The target is a type III secretion system chaperone from Desulfovibrionaceae.

Target sequence: MSLQSLHAMLADALAGAGLPAASLSASGTALINMRGLEIGLEYLEAEDRVALYCSTGRLPAEASPELYEFLLEKNLLGAKTGGGHIGLYAPARTLVFSLVLSVPELTAARLSNALERFAETATKLIVEVEERLSSSVDMTEISPLMGNMLWV

Starting nanobody, numbered sequentially along the chain: EVQLVESGGGVVQPGRSLRLSCAASGFDIFFKGMHWVRQAPGKGLEWIGNIEGLFKTNYNPSLKSLVTISRDDSTNTLYLQMNSLRAEDTAIYYCARGRNSGDYSSFYFASWGKGTLVTVSS

Modelled complex:
């Protein structure tokens, strides 16, 4: 597929979804705003694929084992992510949610639908990550002795 | 809040090199479209280039051999390396964050820095 054809497909998909216009760069990338969520789109020419990706959180230097376990469980076979994947971009410690689409069967309608579902899944993941980052501290401050006093 | 702070400008001799920095805060520059733009005295804005996605850079064809854009994602910093500086490279240099539109010819960016002055003294 040519970049010109992909650009036209993207324009149609965004218009059909009622989203702000975005354009492909000469290098085959676009930045799409889905109600405040910034989604990168990139054409992978060698594989004839389109990648969607966005940031879903930044891990602290010492993230809890429970958070990593949650992310691994979420990633299982793509079943809970609509076929997308969660990775860690180590230099920035950024959690990246991504989905790869095959171009030969891609249409403006399919791209529009994929963007909507991608954004929904990413938004839920952002919330789930934030909740687990904020809650990991509270359990270490509760004394077992104070808990027993409340029960007696 | 989003902030872009340019640094590294100053007076340099013709033929020398200079590296400008843009420290970003309030957002992660990884995969975002980040741009360098300049304005020479008495002239309009000129797009220098950008970095976007994970590894892709784009340059104004007239400047392509003279500049290199890079980023350090661990410090959230964008860089502009300029080589073989000439008097016509005297300008205020701005760092800008891309909007969700891909058209950069209008200079319609989501955020701008305040700029850093580079003077190439003949």
């Amino acid at each position: 597929m040519s970049l010109q054809s992909l650009h036209a497909m993207l324009a149609d998909a965004l218009a059909g979804a009622g989203l702000p216009a975005a354009s492909l760069s000469a290098s085959g990338t676009a930045l799409i705003n889905m109600r405040g969520l910034e989604i990168g789109l990139e054409y992978l020419e060698a594989e004839d694929r389109v990648a969607l990706y966005c940031s879903t959180g930044r891990l602290p230097a010492e993230a809890s084992p429970e958070l990593y376990e949650f992310l691994l469980e979420k990633n299982l076979l793509g079943a809970k992510t609509g076929g997308g994947h969660i990775g860690l971009y180590a230099p920035a410690r950024t959690l990246v949610f991504s989905l790869v689409l095959s171009v030969p069967e891609l249409t403006a309608a399919r791209l529009s639908n994929a963007l909507e579902r991608f954004a929904e899944t990413a938004t839920k993941l952002i919330v789930e990550v934030e909740e687990r980052l904020s809650s990991s501290v509270d359990m270490t401050e509760i004394s077992p002795l104070m808990g027993n006093m409340l029960w007696v | 809040e989003v902030q872009l702070v340019e640094s590294g400008g100053g007076v340099v001799q013709p033929g020398r090199s200079l590296r400008l920095s843009c420290a970003a805060s309030g957002f992660d520059i990884f995969f975002k479209g980040m741009h360098w733009v300049r304005q020479a005295p008495g002239k309009g804005l000129e797009w220098i280039g950008n970095i976007e996605g994970l590894f892709k850079t784009n340059y104004n064809p007239s400047l392509k051999s003279l500049v290199t854009i890079s980023r350090d994602d661990s410090t959230n910093t964008l860089y502009l390396q300029m080589n073989s500086l000439r008097a016509e490279d005297t300008a205020i240099y701005y760092c800008a964050r891309g909007r969700n539109s891909g058209d950069y010819s209008s200079f319609y960016f989501a955020s701008w820095g305040k700029g850093t002055l580079v003077t190439v003294s003949s």

Nothing here is measured; structures and binding effects alike are computational predictions.

## Mutant 1: R99K

The R99K variant is predicted to bind about as well as the starting nanobody, which remains the template, our best design so far. In CDR3, R99 only grazes target L31 and lysine finds no lasting partner, so there seems little to lose.

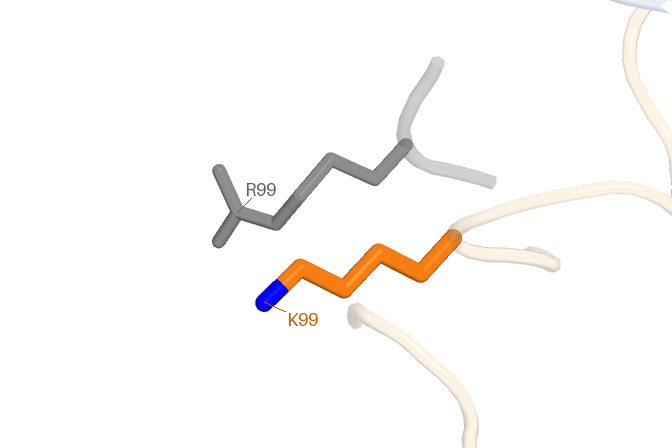
R99K, with the old side chain gray and the new orange; target residues, blue elsewhere, are too distant to draw. Each close-up shows one of several predicted models, with close polar atoms joined by dashes; a bond that most other predictions lack is treated as absent in the text.

## Mutant 2: G102D

Introduce G102D and you get no real shift in predicted binding. In CDR3, glycine brushes target A22 and S23, and aspartate only S23. Binder L54 gains a backbone hydrogen bond to target E42, without evident benefit.

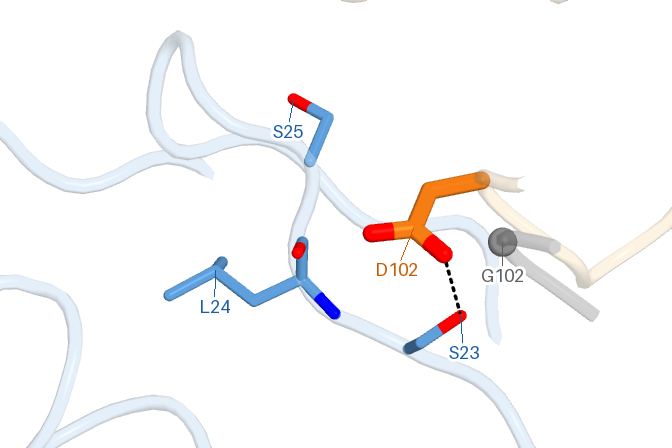
G102D beside target S23, L24 and S25.

## Mutant 3: D28E, F31M, K32Y

For predicted binding, the CDR1 combination D28E, F31M and K32Y is inconsequential. E28 trades a salt bridge with target R58 for a hydrogen bond to target S55. M31 keeps target Y53 but releases C54 and S55. Y32 hydrogen-bonds to target E38, where lysine made a salt bridge, and reaches target L31. Gains and losses may cancel.

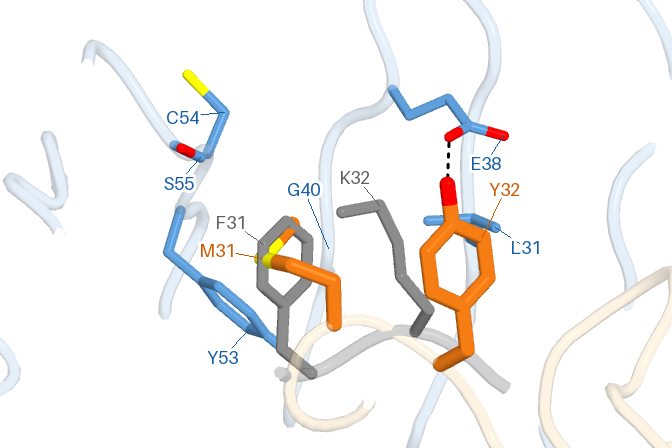
F31M and K32Y with target L31, E38 and Y53 to S55.

## Mutant 4: N100G, S101G

The N100G, S101G variant is predicted to bind more avidly, and becomes the template. Position 100 gives up its packing against target I32 and N33, and the glycines lie lightly along target S23 to S25 and T29 to L31. Shedding side chains may let CDR3 settle there. Binder K56 also gains a hydrogen bond to the backbone of target Y43.

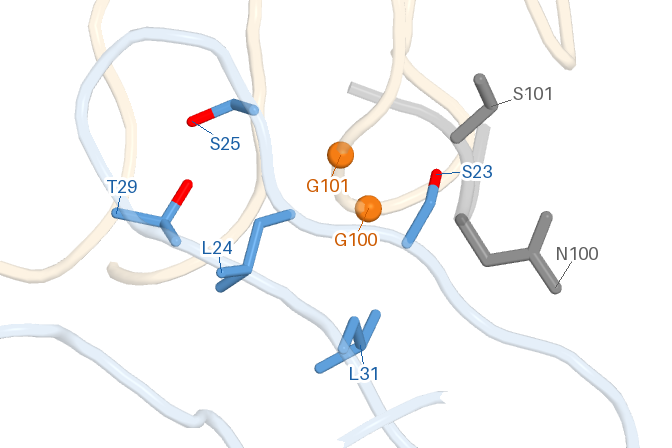
N100G and S101G near target S23 to S25, T29 and L31, with the old binder superposed on the new pose.

## Mutant 5: K32Y

Introduce K32Y alone and predicted binding declines steeply. Tyrosine keeps lysine's contact with target L31 but replaces its salt bridge to target E38 with packing and a hydrogen bond. Binder G102 also loses its backbone hydrogen bond to target S23. Either loss could matter in this template.

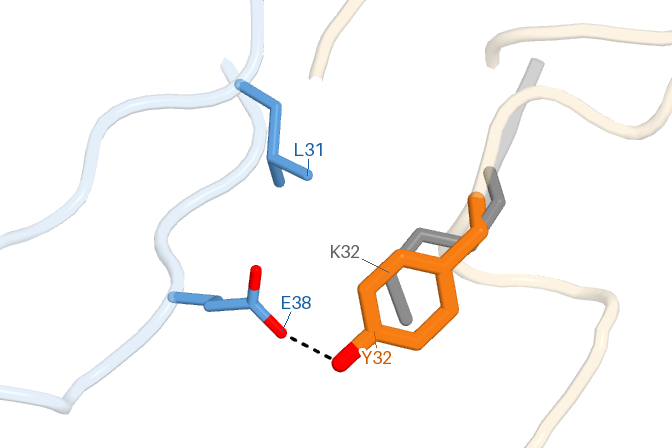
K32Y against target L31 and E38.

## Mutant 6: K32Y, A110D

For predicted binding, K32Y with A110D is very harmful. Y32 rests on target L31 without engaging E38, so the salt bridge goes unreplaced. Position 110 in CDR3 makes no stable contact as either residue and offers no rescue.

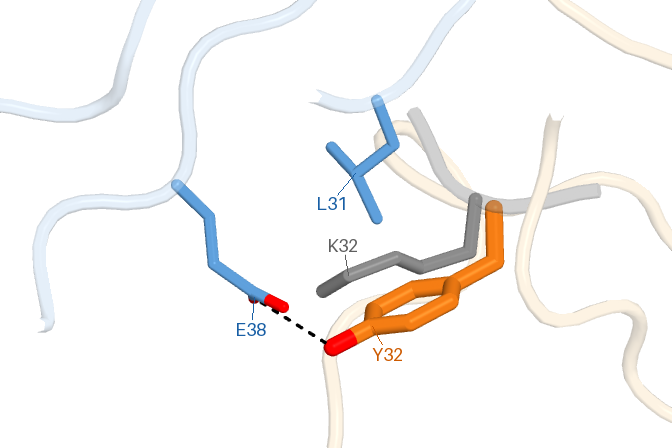
K32Y with target L31 and E38.

## Mutant 7: G102D

On the current template, the G102D variant is expected to bind more avidly, and we keep it. The contacts hardly explain why: glycine's backbone hydrogen bonds to target S23 and L24 disappear, and aspartate merely skims S25. Binder Y104 does gain a hydrogen bond to target S27. Since G102D is neutral in mutant 2, the neighbouring glycines may allow a useful loop rearrangement.

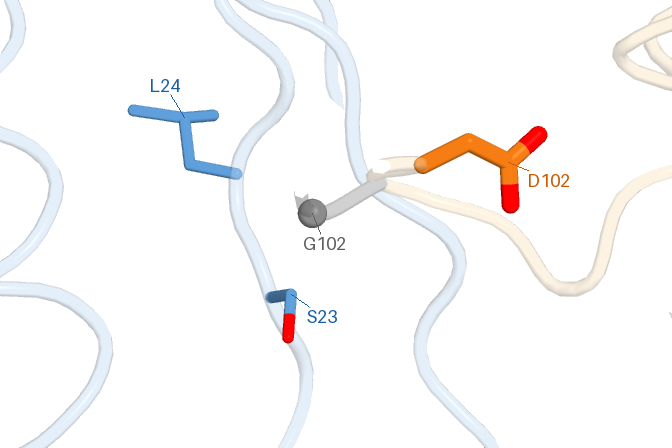
G102D beside target S23 and L24.

## Mutant 8: L54I, G101T

Introduce L54I with G101T and you get a large predicted decline. In CDR2, isoleucine preserves leucine's contacts with target E42 and Y53. Threonine leans on target A22 instead of following S23 to L31 as glycine does, and binder Y104 loses its bond to target S27. I suspect G101T, though it is not isolated.

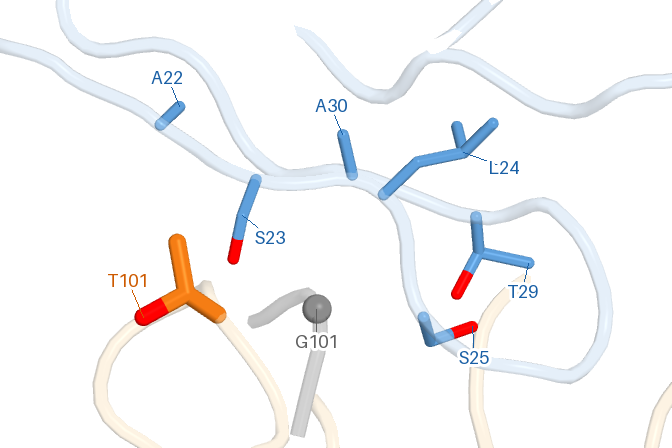
G101T among target A22 to S25, T29 and A30.

## Mutant 9: F31T, E52I

F31T with E52I is predicted to be very harmful, leaving no reliable binding geometry. In the template, F31 lies against target Y53, C54 and V96, while E52 in CDR2 hydrogen-bonds to target S25, S27 and T29. Threonine offers less nonpolar surface and isoleucine cannot bond to those hydroxyls, so either could be responsible.

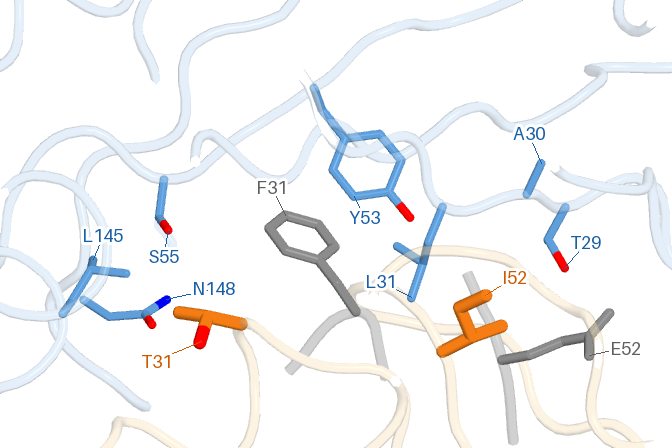
E52I and F31T with target T29 to L31, Y53 and S55.

## Mutant 10: L54F

The L54F variant is expected to bind about as well as the template, and is not kept. Like leucine, phenylalanine sits against target Y53 and bonds through its backbone to target E42; the ring finds no new partner here.

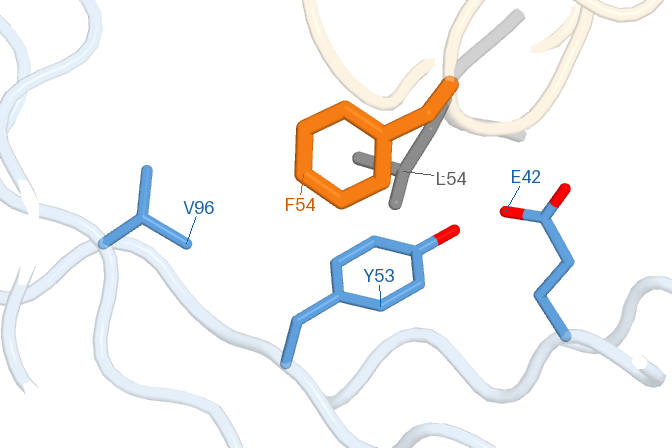
L54F with target E42, Y53 and V96.

## Mutant 11: F31M, L54R, K56N

Introduce F31M, L54R and K56N and predicted binding falls sharply. M31 loses target V96, and R54 abandons target E42 and Y53. The short, neutral N56 still touches target S27 but lacks lysine's salt bridge to E42 and hydrogen bonds to the S27 and Y43 backbones. The damage may well be shared.

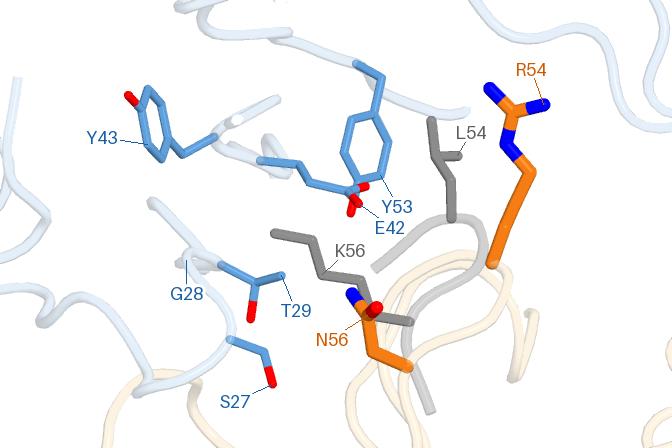
K56N and L54R near target S27, E42, Y43 and Y53.

## Mutant 12: F30M, F31L, D102E

For predicted binding, F30M, F31L and D102E together are very harmful. M30 and L31 keep target Y89 and Y53, respectively, but both lose V96. E102, like aspartate, only brushes target S25, and binder K56 loses its salt bridge to target E42. The CDR1 rings probably fit this nonpolar patch better, though no substitution is isolated.

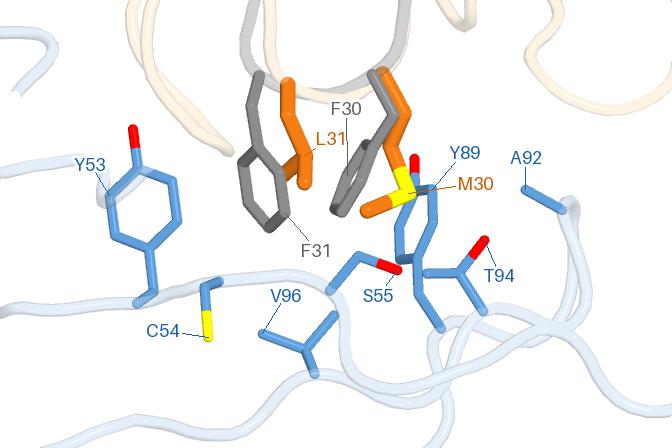
F31L and F30M against target Y53, S55, Y89, T94 and V96.

## Mutant 13: D28E, K32Y, L54F

The D28E, K32Y, L54F variant is predicted to bind more avidly, and becomes the template. Where D28 only grazes target R58 and T94, the longer E28 makes a salt bridge and a hydrogen bond, respectively. Y32 exchanges the salt bridge to target E38 for a hydrogen bond and packing against target L31 and E38. F54 extends beyond target Y53 to Y89 and V96. Alone, K32Y is predicted to hurt and L54F to do nothing, so context seems to matter; D28E is never tested singly.

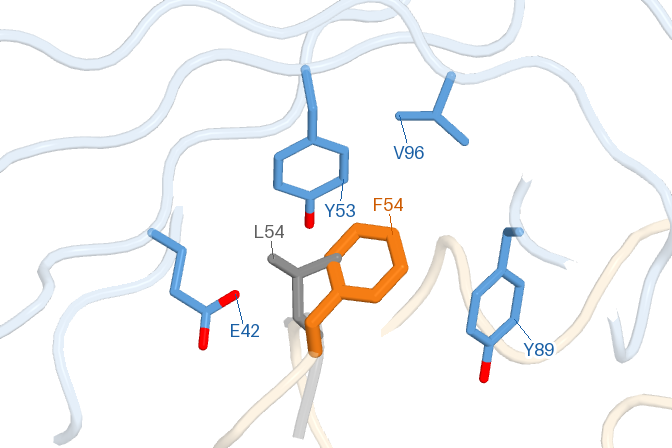
L54F with target E42, Y53, Y89 and V96.

## Mutant 14: F54R, G101Q

Introduce F54R with G101Q and you get a severe predicted decline, with no trustworthy placement of the nanobody. Arginine would put charge where phenylalanine meets target Y53, Y89 and V96, and glutamine may crowd glycine's close approach to target S23 to S25.

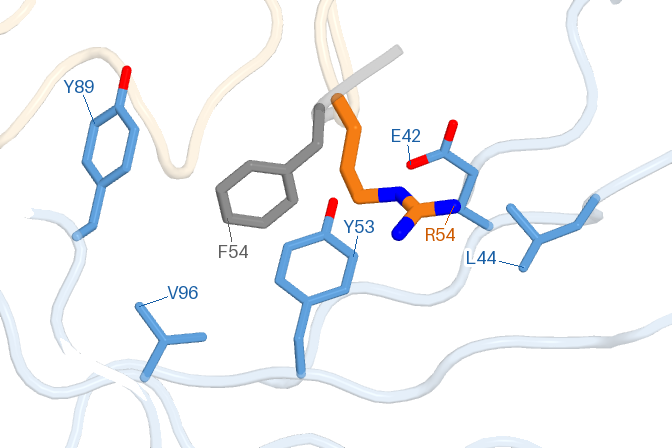
F54R near target E42, L44, Y53, Y89 and V96.

## Mutant 15: F54Y, R99Y

F54Y with R99Y is predicted to be very harmful, and the complex is too uncertain to read contacts from. A hydroxyl may fit poorly where F54 meets target Y53, Y89 and V96, or a ring replacing R99, which skims target L31, may disturb CDR3.

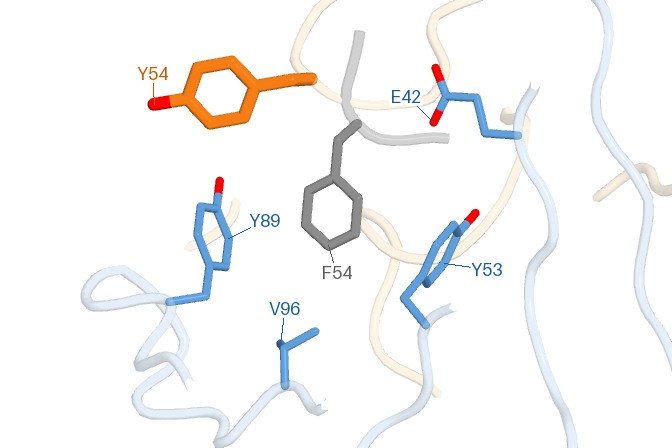
F54Y near target E42, Y53, Y89 and V96.

## Mutant 16: F55W, G100A

The F55W, G100A variant is expected to bind far less avidly. In CDR2, W55 still touches target E42 but loses phenylalanine's backbone bond to it and contact with L44. A100 presses on target L31, which glycine only grazes. Binder E28 also loses its salt bridge, so added bulk at either site may displace the nanobody.

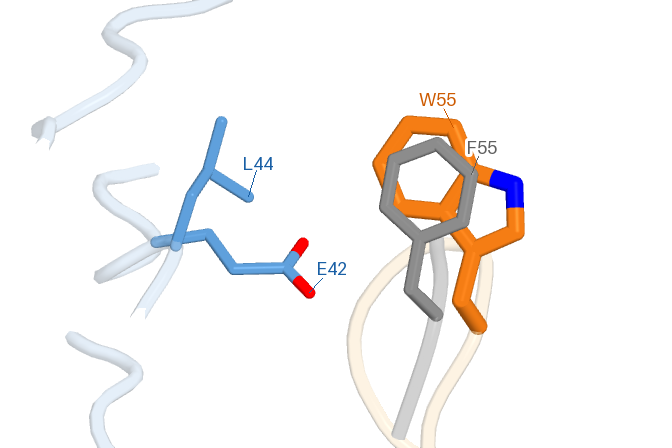
F55W beside target E42 and L44.

## Mutant 17: K56I

Introduce K56I and predicted binding declines. Isoleucine still lies against target S27 and E42, but has no amine to bond with the S27 and Y43 backbones. The loss appears to spread, as binder F55 releases target E42 and binder E28 loses its salt bridge to target R58.

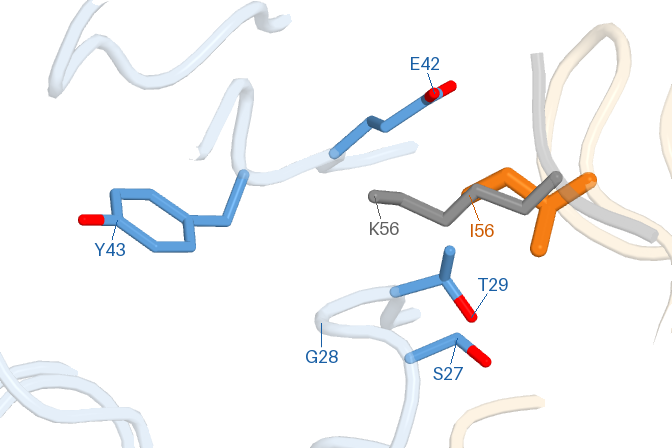
K56I with target S27 to T29, E42 and Y43.

## Mutant 18: E28I, G53A, D102E

For predicted binding, E28I, G53A and D102E together are very harmful, giving no dependable complex. Isoleucine cannot reproduce glutamate's polar bonds to target R58 and T94. Alanine may crowd target T29, E42 and Y53, which G53 just touches, while D102 has only glancing contacts with target S25 and A26 to lose. The effects cannot be separated.

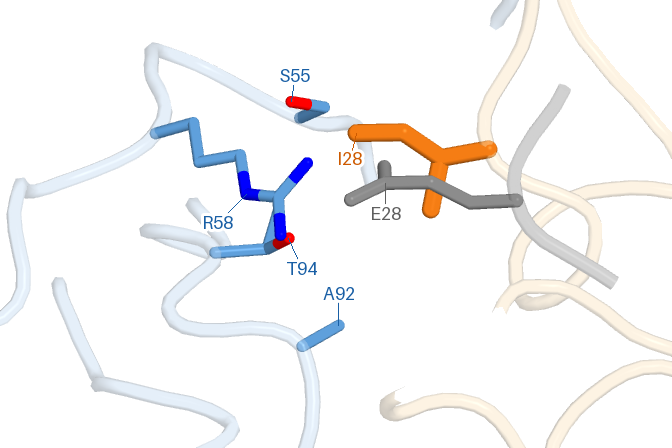
E28I near target S55, R58, A92 and T94.

## What the target wants

The best design is mutant 13, predicted to bind far better than the start through a confidently modelled interface. It carries D28E, K32Y, L54F, N100G, S101G and G102D.

Its sequence: EVQLVESGGGVVQPGRSLRLSCAASGFEIFFYGMHWVRQAPGKGLEWIGNIEGFFKTNYNPSLKSLVTISRDDSTNTLYLQMNSLRAEDTAIYYCARGRGGDDYSSFYFASWGKGTLVTVSS

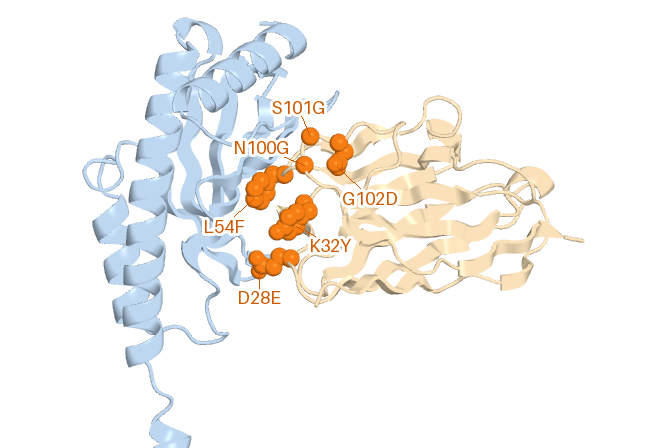
The final complex, with the target pale blue, the binder pale orange and side chains differing from the start as orange spheres.

The predictions favor a nonpolar core, with binder F30, F31 and F54 covering target Y53, Y89 and V96, and binder F55 on target L44. Around it they favor matched polar groups: binder E52 for the hydroxyls of target S25, S27 and T29, K56 for the target backbone at S27 and Y43, and E28 for target R58. Facing target E38, tyrosine at binder position 32 is favored only in combination, here with E28 and F54. In CDR3 they prefer glycines at 100 and 101, followed by aspartate.

They disfavor removing the amine at binder position 56. On the less direct evidence of combined substitutions, they also disfavor replacing both F30 and F31, losing the carboxylate at 52, putting arginine or tyrosine at 54, and adding bulk at 53, 55, 100 or 101.